# Tuning a minibinder against ATPase subunit F

The surface this binder covers is a patch of largely hydrophobic beta strands, flanked by helices that carry both oily and charged side chains. It belongs to subunit F of the V/A-type H+-transporting ATPase from Eubacteriales. The binder, 92 residues long, lays its first two helices across it.

Target sequence: MRFFLISDNSDAMNGLRLAGIEGTVARSEADLRNALEMAAQQPDIAVLLVTEKIAETYTATLDSARAAGGPLLITVPSTGGGAAGKDRLTRYIREAIGVKI

Starting binder: SDFRRKAYADAKAVYDAILDNGDSEEGIFLLAYIVMDEIERIKEKTEVDEEENEVLRLAYEAYSILAEYPGSEEARERIEEKFDEAREVAEN

Predicted complex (target, then binder):
Amino acid sequence: MRFFLISDNSDAMNGLRLAGIEGTVARSEADLRNALEMAAQQPDIAVLLVTEKIAETYTATLDSARAAGGPLLITVPSTGGGAAGKDRLTRYIREAIGVKI
Amino acid sequence: SDFRRKAYADAKAVYDAILDNGDSEEGIFLLAYIVMDEIERIKEKTEVDEEENEVLRLAYEAYSILAEYPGSEEARERIEEKFDEAREVAEN
């Protein structure tokens, strides 16, 4: 079993790559639908991570994917390009790699 | 209730996936914190009863142990005890 990330931005994707998590950036609803379909066709993807921005922007699309079944959907904090140290995801990444100092 | 059982089943499935997919202690730590944040979000957005809250609390504790000791086999036993407690609450 493995994880896959659908992110609104490259910073979140690059950060989670440190955890060994592959992912893609979705910049439109079409991108999101393609990523959801691809993930549903891979039986070893157990958990699908989506950034908060994706979840907020495409709520209806994600609700439909949940109803259809498939991998578990978990929301991760979105960096949104905010200042370092204010974003929860950026803080988690720094804690994971020990950059607190 | 169906919420309790689903909450337990999802939390346990994600834990199993973290162990299967975790190549590094840093990765396991990051994933554990993501799950803890999701549990807090669920509690903030959902009105949960006492038993539902207990399932979520036990899952949160399990993930906090995982985050503190991501490479410890001894910690896995304690984590699994927390999931066993959560399962009992979810089923009763």

Every structure and effect described here comes from a model's prediction of the complex, not from measurement.

## 1. A17→G and E38→R

In the binder's first helix, A17 rests against target F3, while E38 in the second meets target I74. The predicted effect is strongly negative. The model cannot place this variant reliably, so any explanation is tentative: glycine may loosen the helix, or the long, positive arginine may fit poorly beside the strand.

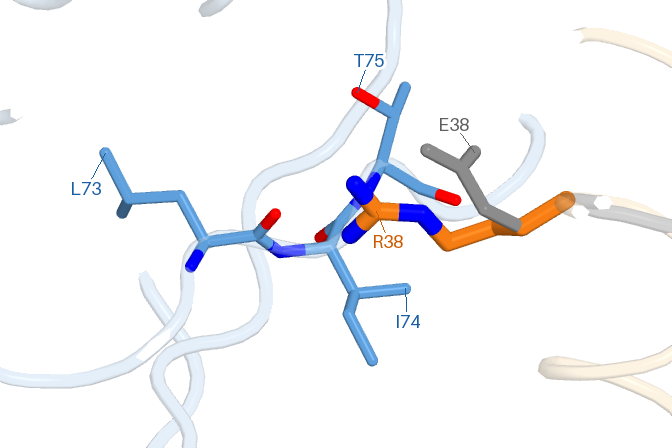
E38→R overlaid on the earlier pose near target I74 and T75, with the old side chain gray, the new one orange and target residues blue. In every panel, a dashed line is a polar contact in that particular model; the text follows the consensus of the predictions, so the two can differ.

## 2. D10→S and I18→R

Both positions lie in the first helix, where D10 touches target L72 and I18 touches target F3. This variant is far less likely to bind, by the model, and has no dependable docked position. Putting a charge against the phenylalanine ring is a plausible cause, though the serine could contribute.

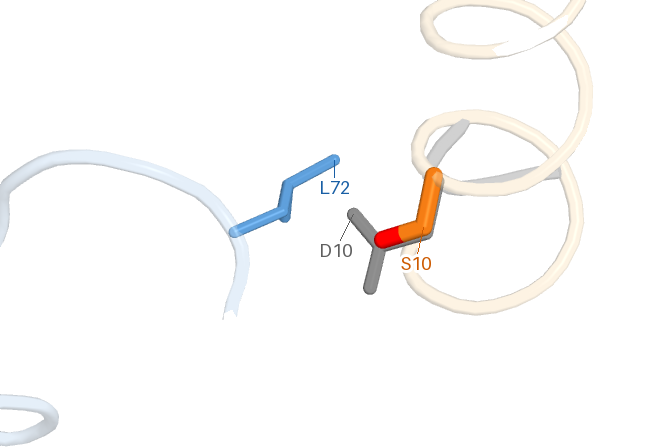
D10→S beside target L72, overlaid on the earlier pose.

## 3. I18→Y and G27→Y

Tyrosines replace I18, next to target F3, and G27, a second-helix residue that grazes target A19. The pair is computed to be highly unfavorable. The binding geometry becomes uncertain, perhaps because there is too little room for the added rings.

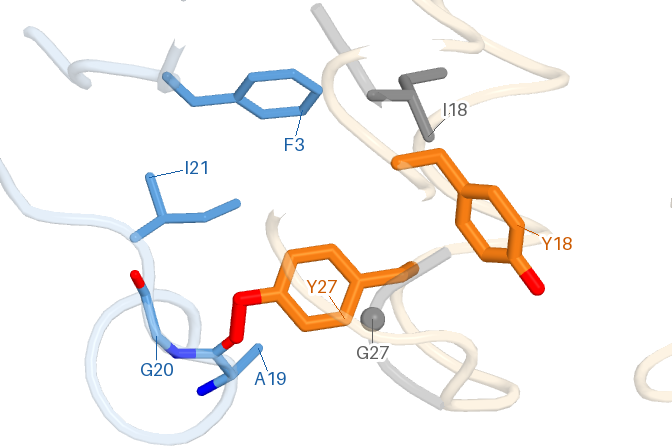
G27→Y and I18→Y with target F3, A19, G20 and I21.

## 4. N21→S and D23→L

Binder N21, late in the first helix, contacts target R2 and F3. D23, in the following loop, has no consistent partner. The variant is predicted to bind much better and becomes the running best, carrying both mutations forward.

L23 now lies against target G20 and I21, and S21 stays with target F3. Nearby, binder D20 gains a backbone-to-backbone hydrogen bond with target M1. Leucine probably extends the hydrophobic interface while the smaller serine lets the backbones approach, but their contributions cannot be separated.

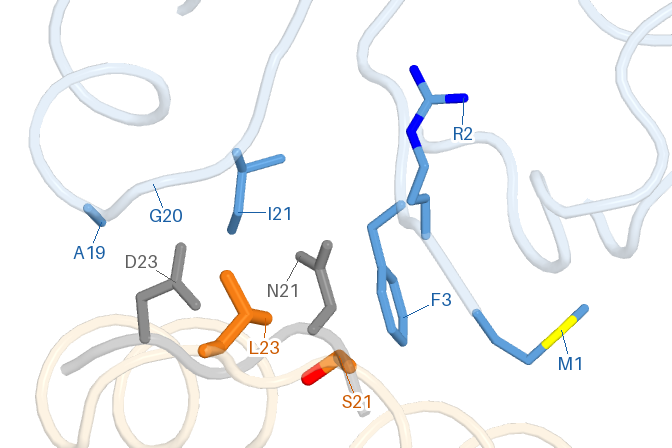
N21→S and D23→L among target M1, R2, F3, G20 and I21.

## 5. D10→M and V14→Q

In the running best, D10 only brushes target L72, while V14, one turn along, sits against target F3 and I74. The model finds binding much less likely. It offers no trustworthy arrangement, though burying a polar glutamine between two hydrophobic residues could be costly.

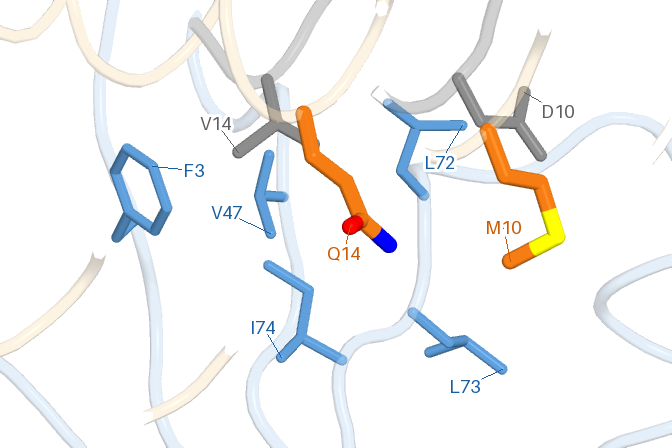
V14→Q and D10→M near target F3, L72 and I74.

## 6. D20→V and I34→L

Binder D20 hydrogen-bonds to target M1, and I34 in the second helix contacts target V76. The predicted effect is negative. V20 still touches M1 but loses the hydrogen bonding. That loss may outweigh the gains, as L34 adds target Y92 and binder L23 reaches target F3.

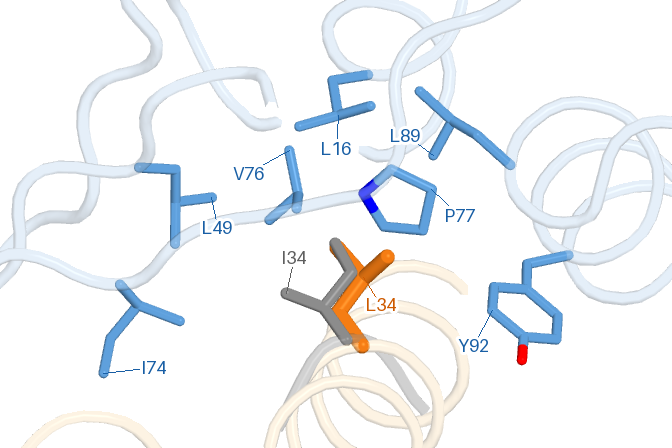
I34→L surrounded by target L49, V76, L89 and Y92.

## 7. Y33→W and E38→Q

Along the second helix, Y33 leans on target Y92 and E38 on target I74. Predicted binding is essentially unchanged, so neither mutation is kept. W33 retains the aromatic partner, Q38 shifts to target T75, and binder R41 trades T75 for target R88. Binder D37 also ends up near the like-charged target E52. Both mutations may be tolerated, or their effects may cancel.

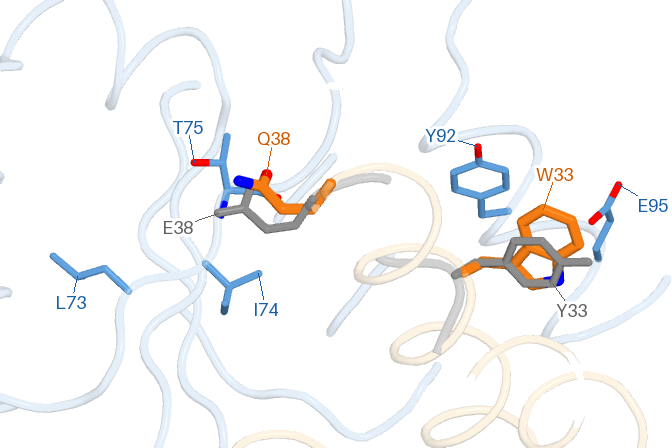
E38→Q and Y33→W with target I74, T75, Y92 and E95.

## 8. L30→W and Y33→M

L30, in the second helix, nestles among target L16, Y92 and I93, and binder Y33 shares Y92. Together these mutations are computed to be very unfavorable, leaving the complex unresolved. Tryptophan may overfill the leucine's pocket, while methionine gives up an aromatic contact.

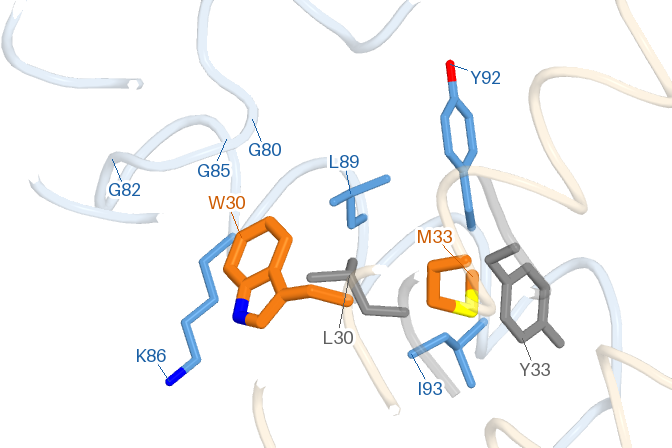
L30→W and Y33→M near target L89, Y92 and I93.

## 9. E26→A and E38→D

Two second-helix glutamates get shorter: E26, which touches target A96, and E38, which touches target I74. This variant is more likely to bind, by the model, and both mutations join the running best.

A26 keeps its contact, and D38 meets target T75 as well as I74. Aspartate may fit the strand more neatly, and alanine may better suit the small, nonpolar target A96. Either or both could account for the gain.

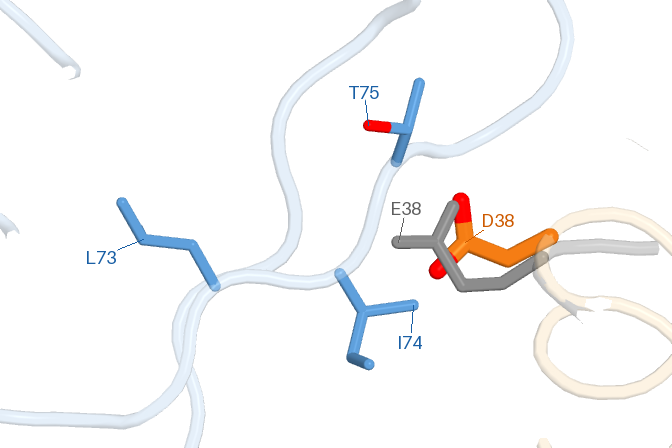
E38→D beside target L73, I74 and T75.

## 10. L30→K and D37→L

Binder L30 occupies its hydrophobic pocket, while D37 forms a salt bridge with target R88 and a hydrogen bond with target Y92. The variant is predicted to bind far worse.

K30 touches target L16 and A19 but leaves Y92 and I93, and L37 makes neither polar interaction. Binder A26 and F29 also lose their hold around target A96. A charge in the pocket and the missing polar links probably both weaken the grip on this target helix.

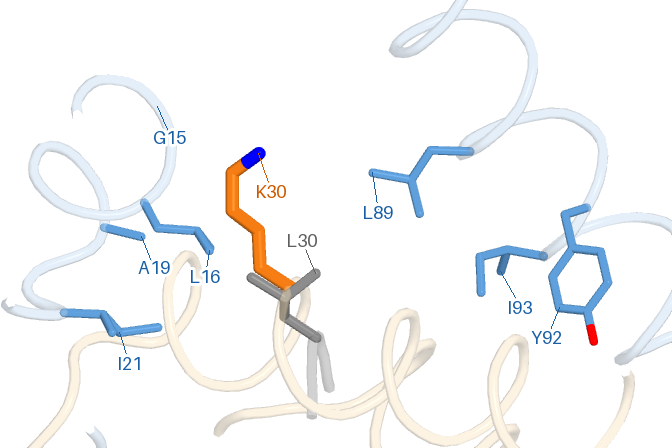
L30→K with target L16, A19, Y92 and I93.

## 11. V14→I and L23→Y

Binder V14 contacts target F3 and I74, and the loop's L23 covers target G20 and I21. The computed effect is neutral, and the running best stands. Y23 adds target R2 and F3, hydrogen-bonding to the latter's backbone, and binder D38 bonds to the backbone of target T75. However, I14 swaps target I74 for L72, and binder S21 loses F3. The gains and losses may simply balance.

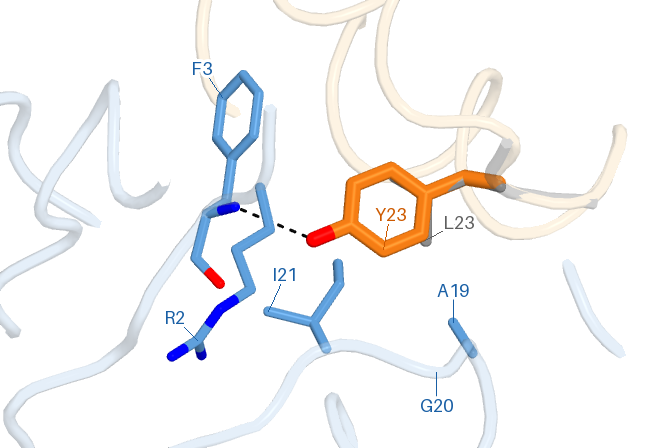
L23→Y alongside target R2, F3, G20 and I21.

## 12. L30→F and R41→W

Aromatic rings replace L30, in the pocket by target L16, and R41, which touches target T75 and forms a salt bridge with target E52 from farther along the second helix. The predicted effect is large and negative.

F30 reaches more target residues, adding I21 and L89, but W41 has no stable contact and binder D37 loses its hydrogen bond to target Y92. The missing salt bridge may be responsible, or phenylalanine may wedge the surfaces apart.

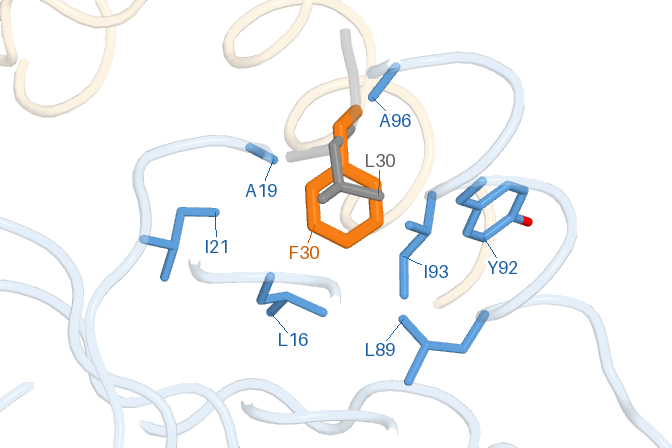
L30→F among target L16, I21, L89, Y92 and I93.

## 13. V14→M and L31→Y

V14 meets target F3 and I74, while L31 in the second helix fits against target F3, I21 and L49. Binding becomes far less likely, by the model, with no clear placement of the binder. Both replacements are larger, so crowding around F3 is a reasonable guess.

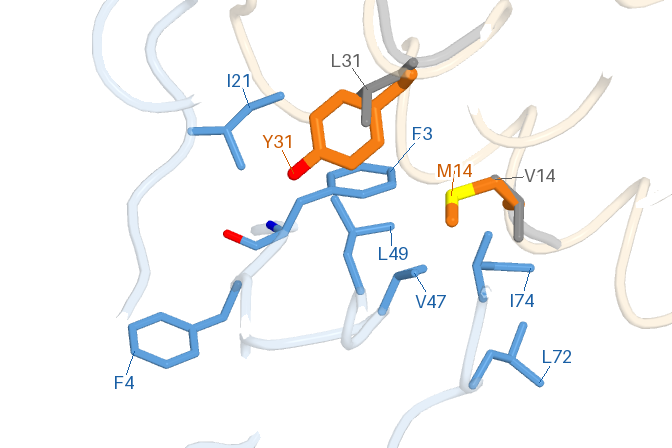
L31→Y and V14→M overlaid on the earlier pose, near target F3, I21, L49 and I74.

## 14. A17→K and L30→R

Positive side chains replace A17, beside target F3, and L30, beside target L16, Y92 and I93. The combination is computed to be strongly unfavorable. No reliable complex emerges, which would fit the cost of forcing long, charged groups into nonpolar sites.

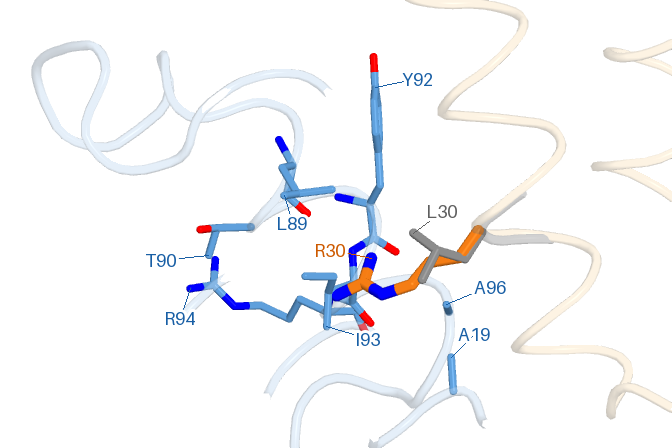
L30→R overlaid on the earlier pose, near target A19, L89, Y92 and I93.

## 15. L30→W and D37→E

The pocket residue L30 becomes tryptophan, and D37, partner of target R88 and Y92, grows by one carbon. The model predicts much worse binding and cannot settle on an orientation. Tryptophan's bulk is the suspect shared with variant 8, although neither variant tests it alone.

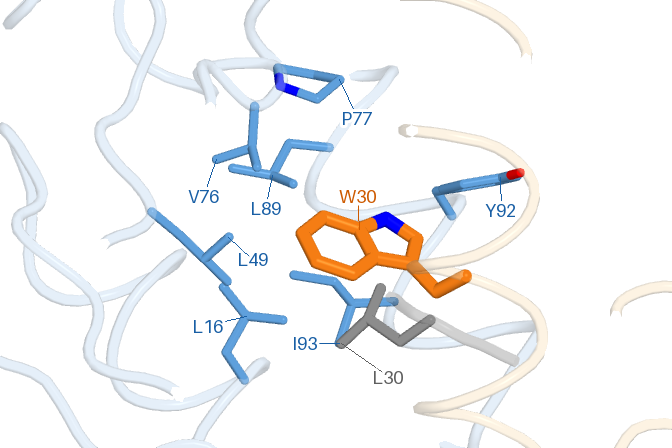
L30→W with target L16, V76, L89, Y92 and I93.

## 16. A17→N and G27→V

Binder A17 adjoins target F3, and G27 lightly skims target A19 and I21. The predicted effect is sharply negative. N17 keeps its partner and V27 makes firmer contact, but binder V14 and S21 lose target F3, and binder D20 loses its backbone bond to target M1. The larger side chains may prop the first helix away from the target.

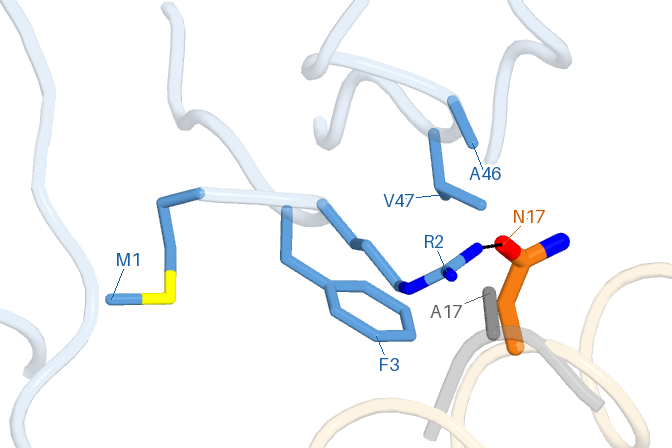
A17→N near target M1, F3 and V47.

## What this target wants from a binder

The best design is variant 9, which carries N21→S, D23→L, E26→A and E38→D and is predicted to bind far better than the start.

Final sequence: SDFRRKAYADAKAVYDAILDSGLSEAGIFLLAYIVMDDIERIKEKTEVDEEENEVLRLAYEAYSILAEYPGSEEARERIEEKFDEAREVAEN

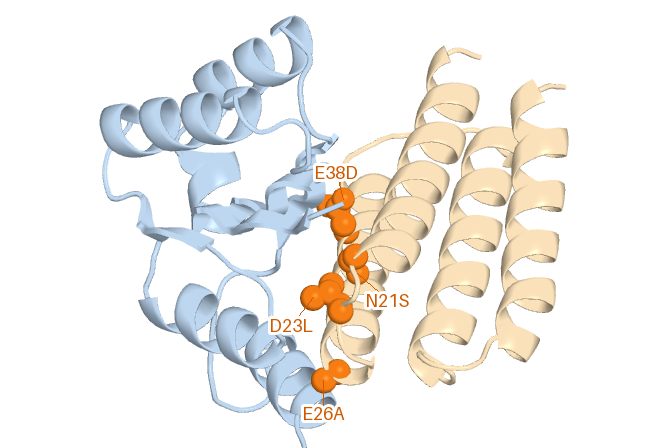
The final complex, with the target pale blue, the binder pale orange and side chains that differ from the start as orange spheres.

The predictions favor a closely fitted hydrophobic center. Binder V14, A17, I18 and L31 surround target F3, while L30 sits among target L16, Y92 and I93, supported by F29, Y33 and I34. In the binder's loop, leucine or tyrosine at 23 covers target G20 and I21.

Around that center, they favor keeping the polar links: binder D20's backbone to target M1, D37 to target R88 and Y92, and R41 to target E52. Short side chains appear to suit binder positions 21, 26 and 38.

Because the mutations come in pairs, advice on single positions remains an inference. Still, the predictions argue against enlarging binder A17 or G27, putting charge or extra bulk at I18, L30 or L31, and giving up either salt bridge for a hydrophobic side chain.